# A minibinder against a phage CSD domain-containing protein

The target is a CSD domain-containing protein from an uncultured Caudovirales phage.

Target sequence: MSDLEVYSGEVVWFHVEYGYGFITWQKDGVDQPDMFAHFSDIVLEGFKLLKAGQQVTFSLGTNNEGRPKATDIRIVG

Starting binder: SSIFERLIDAIMAQFEEDIAKAKTLREAREVFLTANAAMEELLDNMKREGASPEAFAKHKRENFRMVMLYSDRYFEIARQ

Modelled complex:
Amino acid sequence: MSDLEVYSGEVVWFHVEYGYGFITWQKDGVDQPDMFAHFSDIVLEGFKLLKAGQQVTFSLGTNNEGRPKATDIRIVG
Amino acid sequence: SSIFERLIDAIMAQFEEDIAKAKTLREAREVFLTANAAMEELLDNMKREGASPEAFAKHKRENFRMVMLYSDRYFEIARQ
């Protein structure tokens, strides 16, 4: 799909101090490489961080170096 | 270099060896989580013991390098 799609995932790990981590996720039921998550991409007012085990939604993006990352990350559970 | 800097080097050396040998996504994640736990425990100890600014800078730099090596290896495995 070439359009922005929203995926569901679970936070594997997040470094609170450094502000990055990984989300495990599937695409069409197929396990994908863990997706990099940075605190600046979290859609949350106030303190932006994730915790292992949190359920999230996100879209796919790339950073300035062309590496895959999660965008518009929202905590669901 | 301080004891903390040498411990960072030891953790990273072990990680680099283990991640290169990982053949599945599950193996790569387990290797990463093990090294990550060691790095986080070391950071907590550095804070408790008052490590130097140089040791903290090294920890931050090497932790990011660990994450990028994991990400690169993960994608290599997924392509196979």

All structures and binding outcomes here are computed, not measured.

## Around the target's F22 and F36

Variant 1 makes the binder edits F32W and M68Q. F32, on helix 2, rests against target W13 and F22, while M68, on helix 3, touches target F36 and R67. The prediction for this pair is a probable impairment, so the starting design remains the current lead. No reliable bound structure emerges. Tryptophan may crowd the aromatic patch, or glutamine may be too polar for target F36.

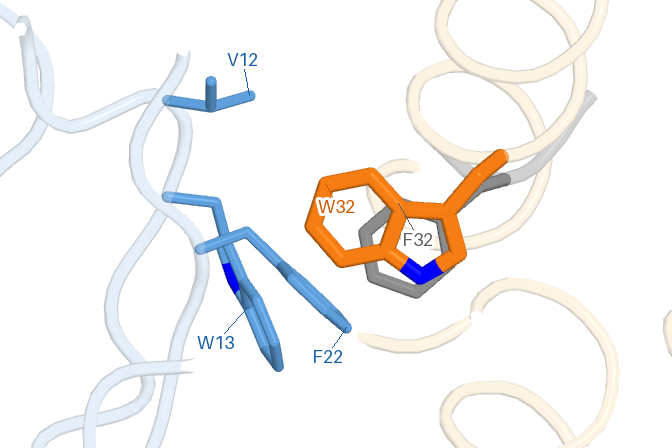
F32W near target V12, W13 and F22, with the old side chain gray, the new one orange and target residues blue. Throughout, dashed lines are the polar contacts of just the one model drawn; the text goes by what most predictions agree on, which may be fewer bonds.

Variant 2 combines V67A and F75Y on helix 3. V67 touches target W13, Y20, F22 and F36, and F75 lies against target P33 and P68. When these edits go into the binder, predicted affinity rises, and this becomes the current lead. A67 touches only target F22, Y75 keeps both prolines, and binder N63 gains a backbone hydrogen bond with target Y20. The smaller alanine may let the helix settle better, though neither edit is tested alone.

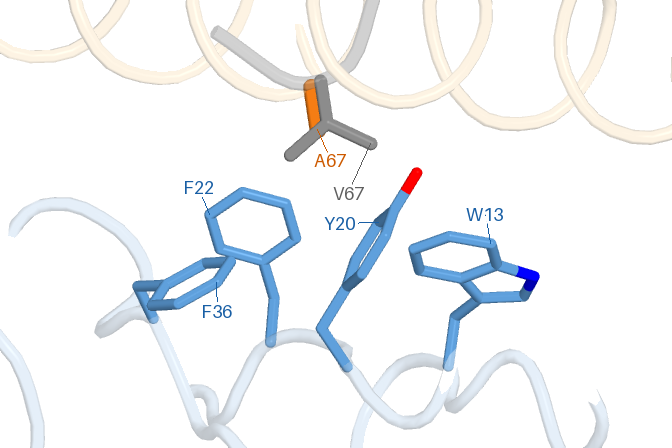
V67A among target W13, Y20, F22 and F36.

Variant 3 adds K60V and M68Y to the current lead, whose K60 leans on target Y18 and whose M68 meets target F36 and R67. Incorporating them is expected to reduce affinity sharply, and both are dropped. The binder cannot be placed with confidence. A rigid ring may fit poorly where methionine can flex, or beta-branched valine may weaken helix 3.

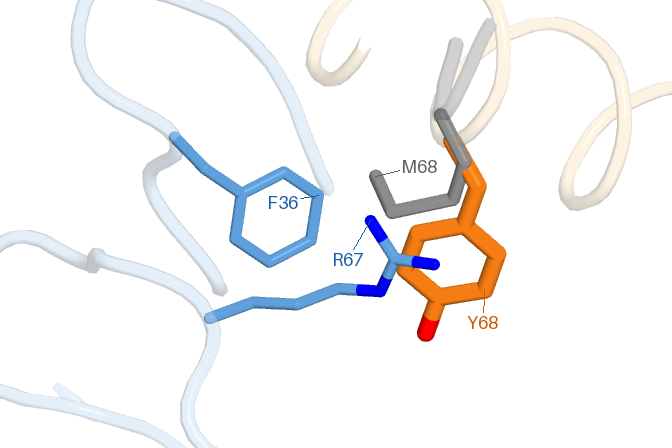
M68Y beside target F36 and R67.

## The target's strands and flanking loops

Variant 4 puts R29Q and E40R on helix 2. R29 touches target V12, hydrogen-bonds to T24 and forms a salt bridge with D34. Binder E40 hydrogen-bonds to target W13 and touches H15. The variant's modelled affinity decreases greatly, and it is set aside. No dependable complex is available to inspect, but glutamine cannot keep the salt bridge and an arginine side chain cannot accept tryptophan's hydrogen bond. Either loss could matter.

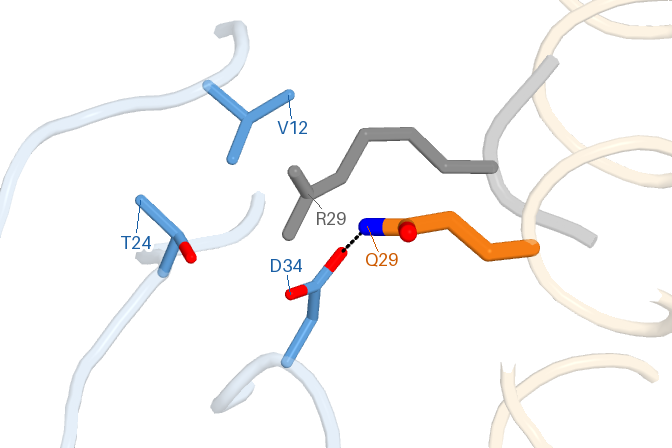
R29Q with target V12, T24 and D34.

Variant 5 pairs K60L with A78R, far apart on helix 3. K60 contacts target Y18, and A78 contacts target P33. Calculations indicate that the pair strongly disfavors complex formation, so the current lead stands. The new contacts are uncertain, though arginine may be too long for the space beside the proline.

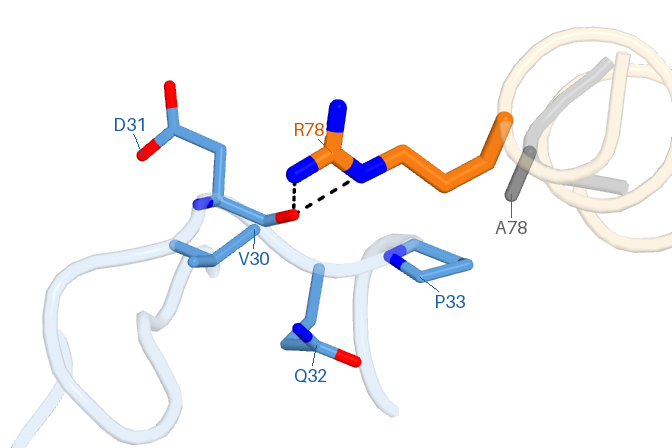
A78R near target V30, D31, Q32 and P33.

Variant 6 carries K60F and F64K. K60 rests on target Y18, while binder F64 lies against target Y20 and F36 and shares a backbone hydrogen bond with Y20. Under these edits, computed affinity moves steeply downward, and neither is kept. No clear binding geometry results. Placing a charge where phenylalanine meets the target's rings is a plausible cause.

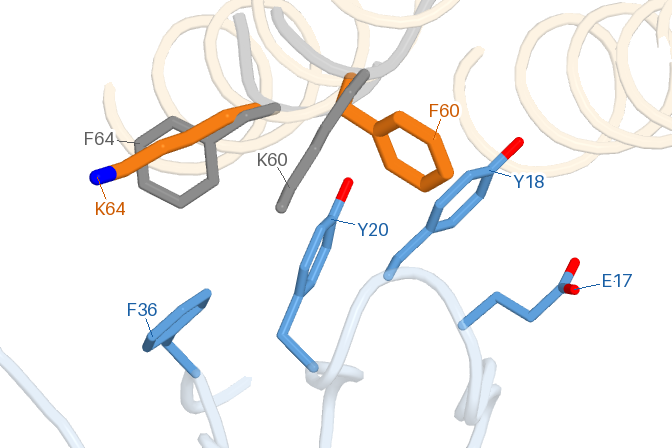
K60F and F64K with target E17, Y18, Y20 and F36.

Variant 7 introduces L43D and M68Y. L43, on helix 2, only grazes target H15, E17 and Y18, and binder M68 sits against target F36 and R67. The forecast is a probable severe impairment, and the variant is dropped. Its placement is unresolved. M68Y recurring in a poor variant casts suspicion on it, but the aspartate could also repel target E17 or unsettle the binder's fold.

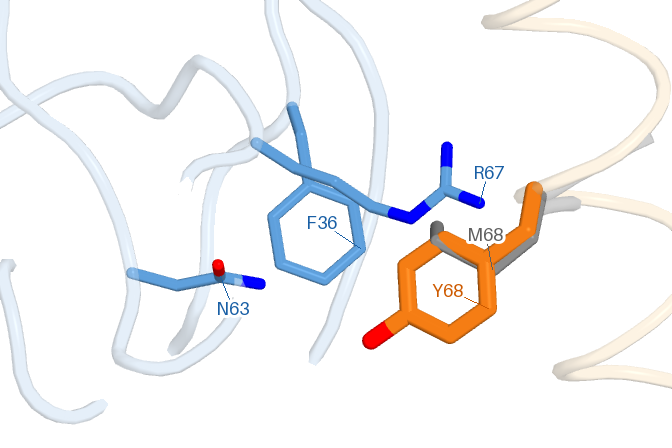
M68Y near target F36, N63 and R67.

Variant 8 makes N36D and M68E. N36, on helix 2, touches target W13, and M68 covers target F36 and R67. With both acids in the binder, predicted affinity falls a long way, leaving the current lead unchanged. No trustworthy structure results. Although glutamate could in principle pair with target R67, partly burying either carboxylate against an aromatic ring is probably costly.

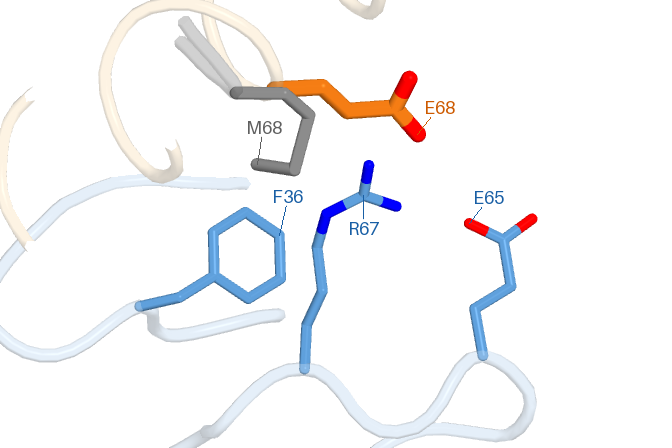
M68E near target F36, E65 and R67.

Variant 9 brings in R29N and Y74R. R29 reaches target V12, T24 and D34, while Y74, on helix 3, lies over target P33 and D34. Incorporating the pair is predicted to reduce affinity greatly, so it is discarded. The bound arrangement is unclear. Asparagine lacks arginine's reach and charge, and the new arginine at binder position 74 may be unable to compensate.

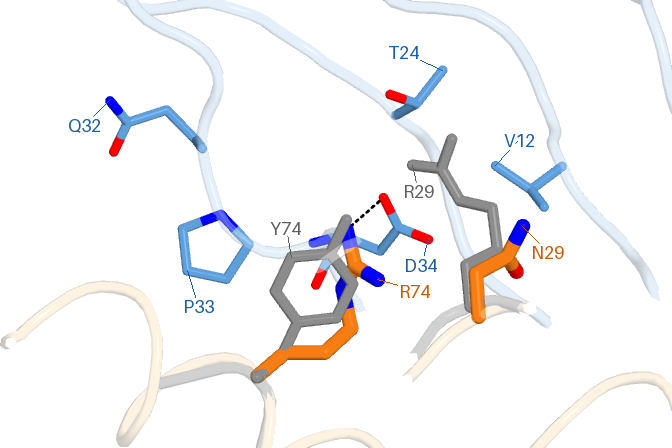
Y74R and R29N with target V12, T24, Q32, P33 and D34.

## Around the target's Y18, Y20 and D34

Variant 10 combines N36R and N63W. N36 contacts target W13, and binder N63, on helix 3, touches target Y18 and hydrogen-bonds with Y20. This variant's computed affinity decreases sharply, and the current lead stays. No convincing complex forms in the model. The two large side chains may together overfill the space near target W13, or one alone may fit badly.

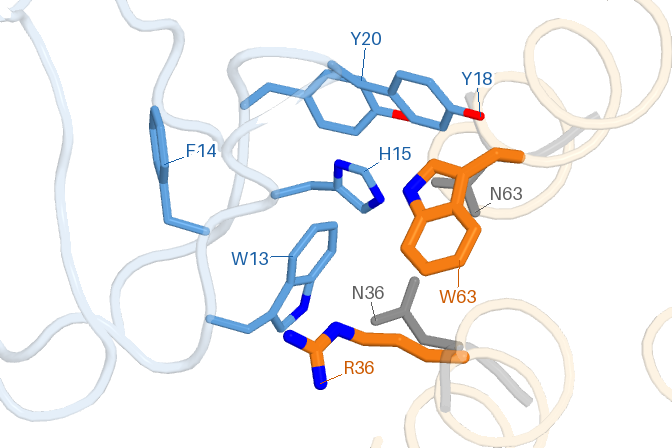
N63W and N36R with target W13, F14, H15, Y18 and Y20.

Variant 11 makes K60F and Y70F on helix 3. K60 touches target Y18, while Y70 touches target F22 and hydrogen-bonds to D34. Calculations indicate that the pair is roughly neutral toward complex formation, and it is not carried forward. F60 contacts target E17 and Y18, and F70 keeps target F22 without the hydrogen bond. Binder L43 now meets target Y18, but binder F64 loses its backbone bond with target Y20, and binder S71 leaves target F22. These gains and losses may cancel. Tolerance of K60F here points toward F64K as the trouble in variant 6.

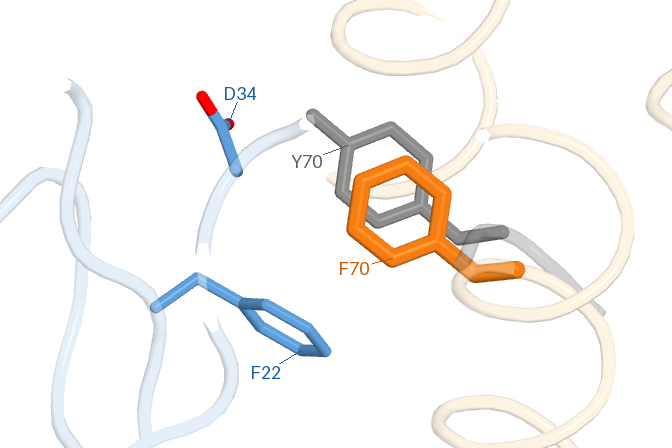
Y70F beside target F22 and D34.

Variant 12 carries F64Y and M68E. F64 and M68 both touch target F36, and also reach target Y20 and R67, respectively. Under these edits, expected affinity moves far downward, and both are dropped. The contacts cannot be assigned reliably. Each edit adds polarity beside target F36, which may prefer a nonpolar cover.

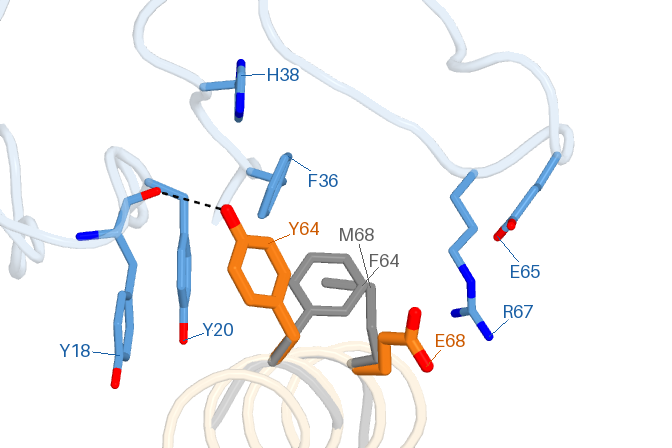
F64Y and M68E with target Y18, Y20, F36, H38, E65 and R67.

Variant 13 introduces N63F and Y74Q. Binder N63 touches target Y18 and hydrogen-bonds with Y20, and binder Y74 rests on target P33 and D34. The prediction is a probable large improvement, making this the current lead. F63 nestles among target W13, H15, Y18 and Y20. Q74 keeps both target neighbours and adds a hydrogen bond to the backbone of D34, while binder L25 now reaches target D31, Q32 and P33. A phenyl ring plausibly suits the aromatic cluster, and the slimmer glutamine may let the target loop come closer. Their contributions cannot be separated.

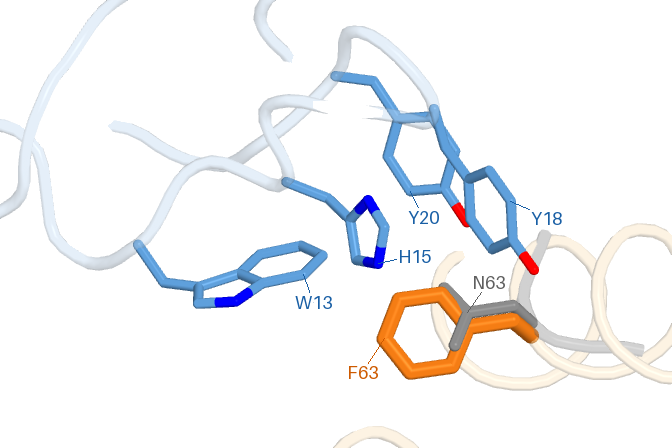
N63F among target W13, H15, Y18 and Y20.

## Helix 2 away from the target, and helix 3 along F22 and P33

Variant 14 places A37G and E49K on helix 2, where neither original residue contacts the target consistently. When these go into the binder, predicted affinity roughly holds, and the current lead is retained. The new residues make no lasting contact either, which probably explains the indifference.

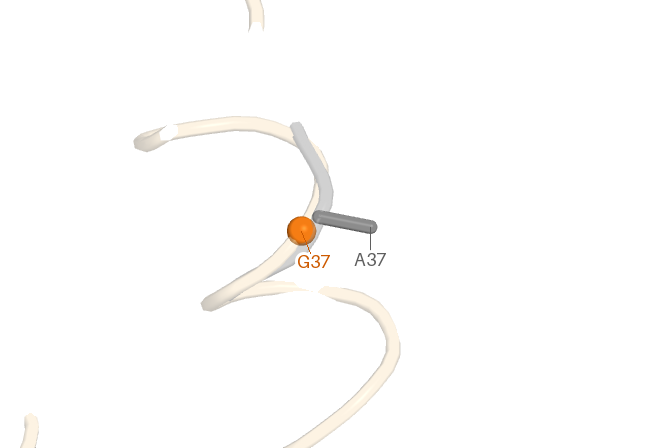
A37G, with no target residue close enough to draw.

Variant 15 makes Y70H and Y75H. Y70 touches target F22 and D34 and hydrogen-bonds to the latter, while Y75 lies against target P33 and P68. Incorporating the histidines is expected to leave affinity about the same, and they are not kept. H70 retains the target F22 contact and the bond to D34, and H75 keeps only target P33. The smaller rings seem to preserve enough of the tyrosines' roles.

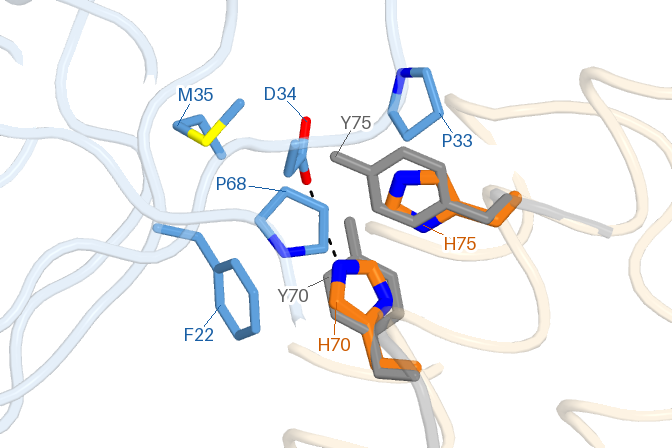
Y70H and Y75H with target F22, P33, D34, M35 and P68.

Variant 16 combines A67R and Y75E. A67 touches target F22, and Y75 spans target P33 and P68. The variant's modelled affinity decreases, so the current lead stands. The new arginine reaches target Y20, F22 and F36, while E75 touches only target P33. Binder F64 and M68 lose target F36, and binder S71 loses target F22. Arginine may wedge its neighbours off the aromatic patch, though losing the ring at binder position 75 could contribute.

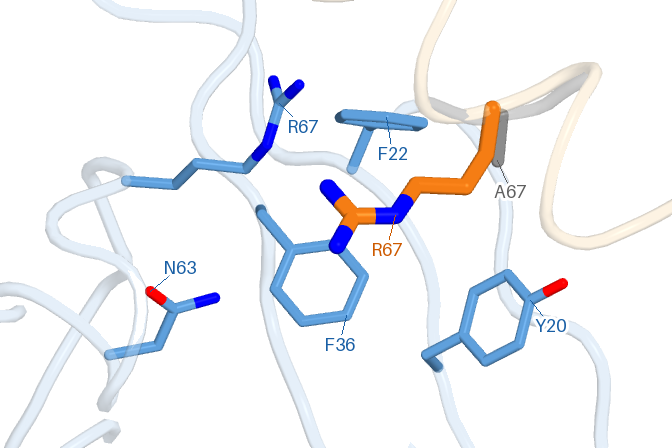
A67R near target Y20, F22, F36, N63 and R67.

## What this target wants from a binder

The best design overall is variant 13, which carries N63F, V67A, Y74Q and F75Y. It has a confidently modelled interface and is predicted to bind far better than the start.

Final binder: SSIFERLIDAIMAQFEEDIAKAKTLREAREVFLTANAAMEELLDNMKREGASPEAFAKHKREFFRMAMLYSDRQYEIARQ

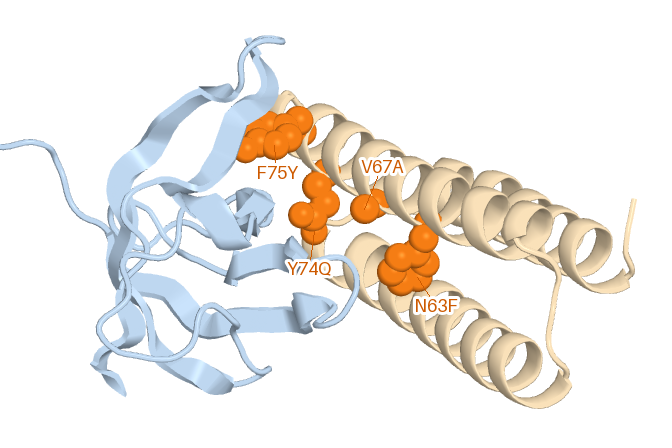
The final complex, with the target pale blue, the binder pale orange and side chains that differ from the start as orange spheres.

The predictions favor a largely nonpolar cover over target W13, Y18, Y20, F22 and F36. Binder F32, F63 and F64 supply phenyl rings, M68 a flexible hydrophobic chain, and A67 a small side chain that appears to leave its neighbours room. Near target D34, the favored design keeps binder R29 for a salt bridge and uses Q74 to hydrogen-bond to the target backbone. Binder L25, A78 and a ring at position 75 surround target P33.

Binder positions 37, 49 and 70 appear more forgiving, and phenylalanine is tolerated at 60 alongside Y70F. The predictions disfavor variants that shorten binder R29, put charge at 36, 64 or 67, add polarity at 64 or 68, or add bulk at 32 or 78. Because every edit comes paired with another, these preferences at single positions remain inferences.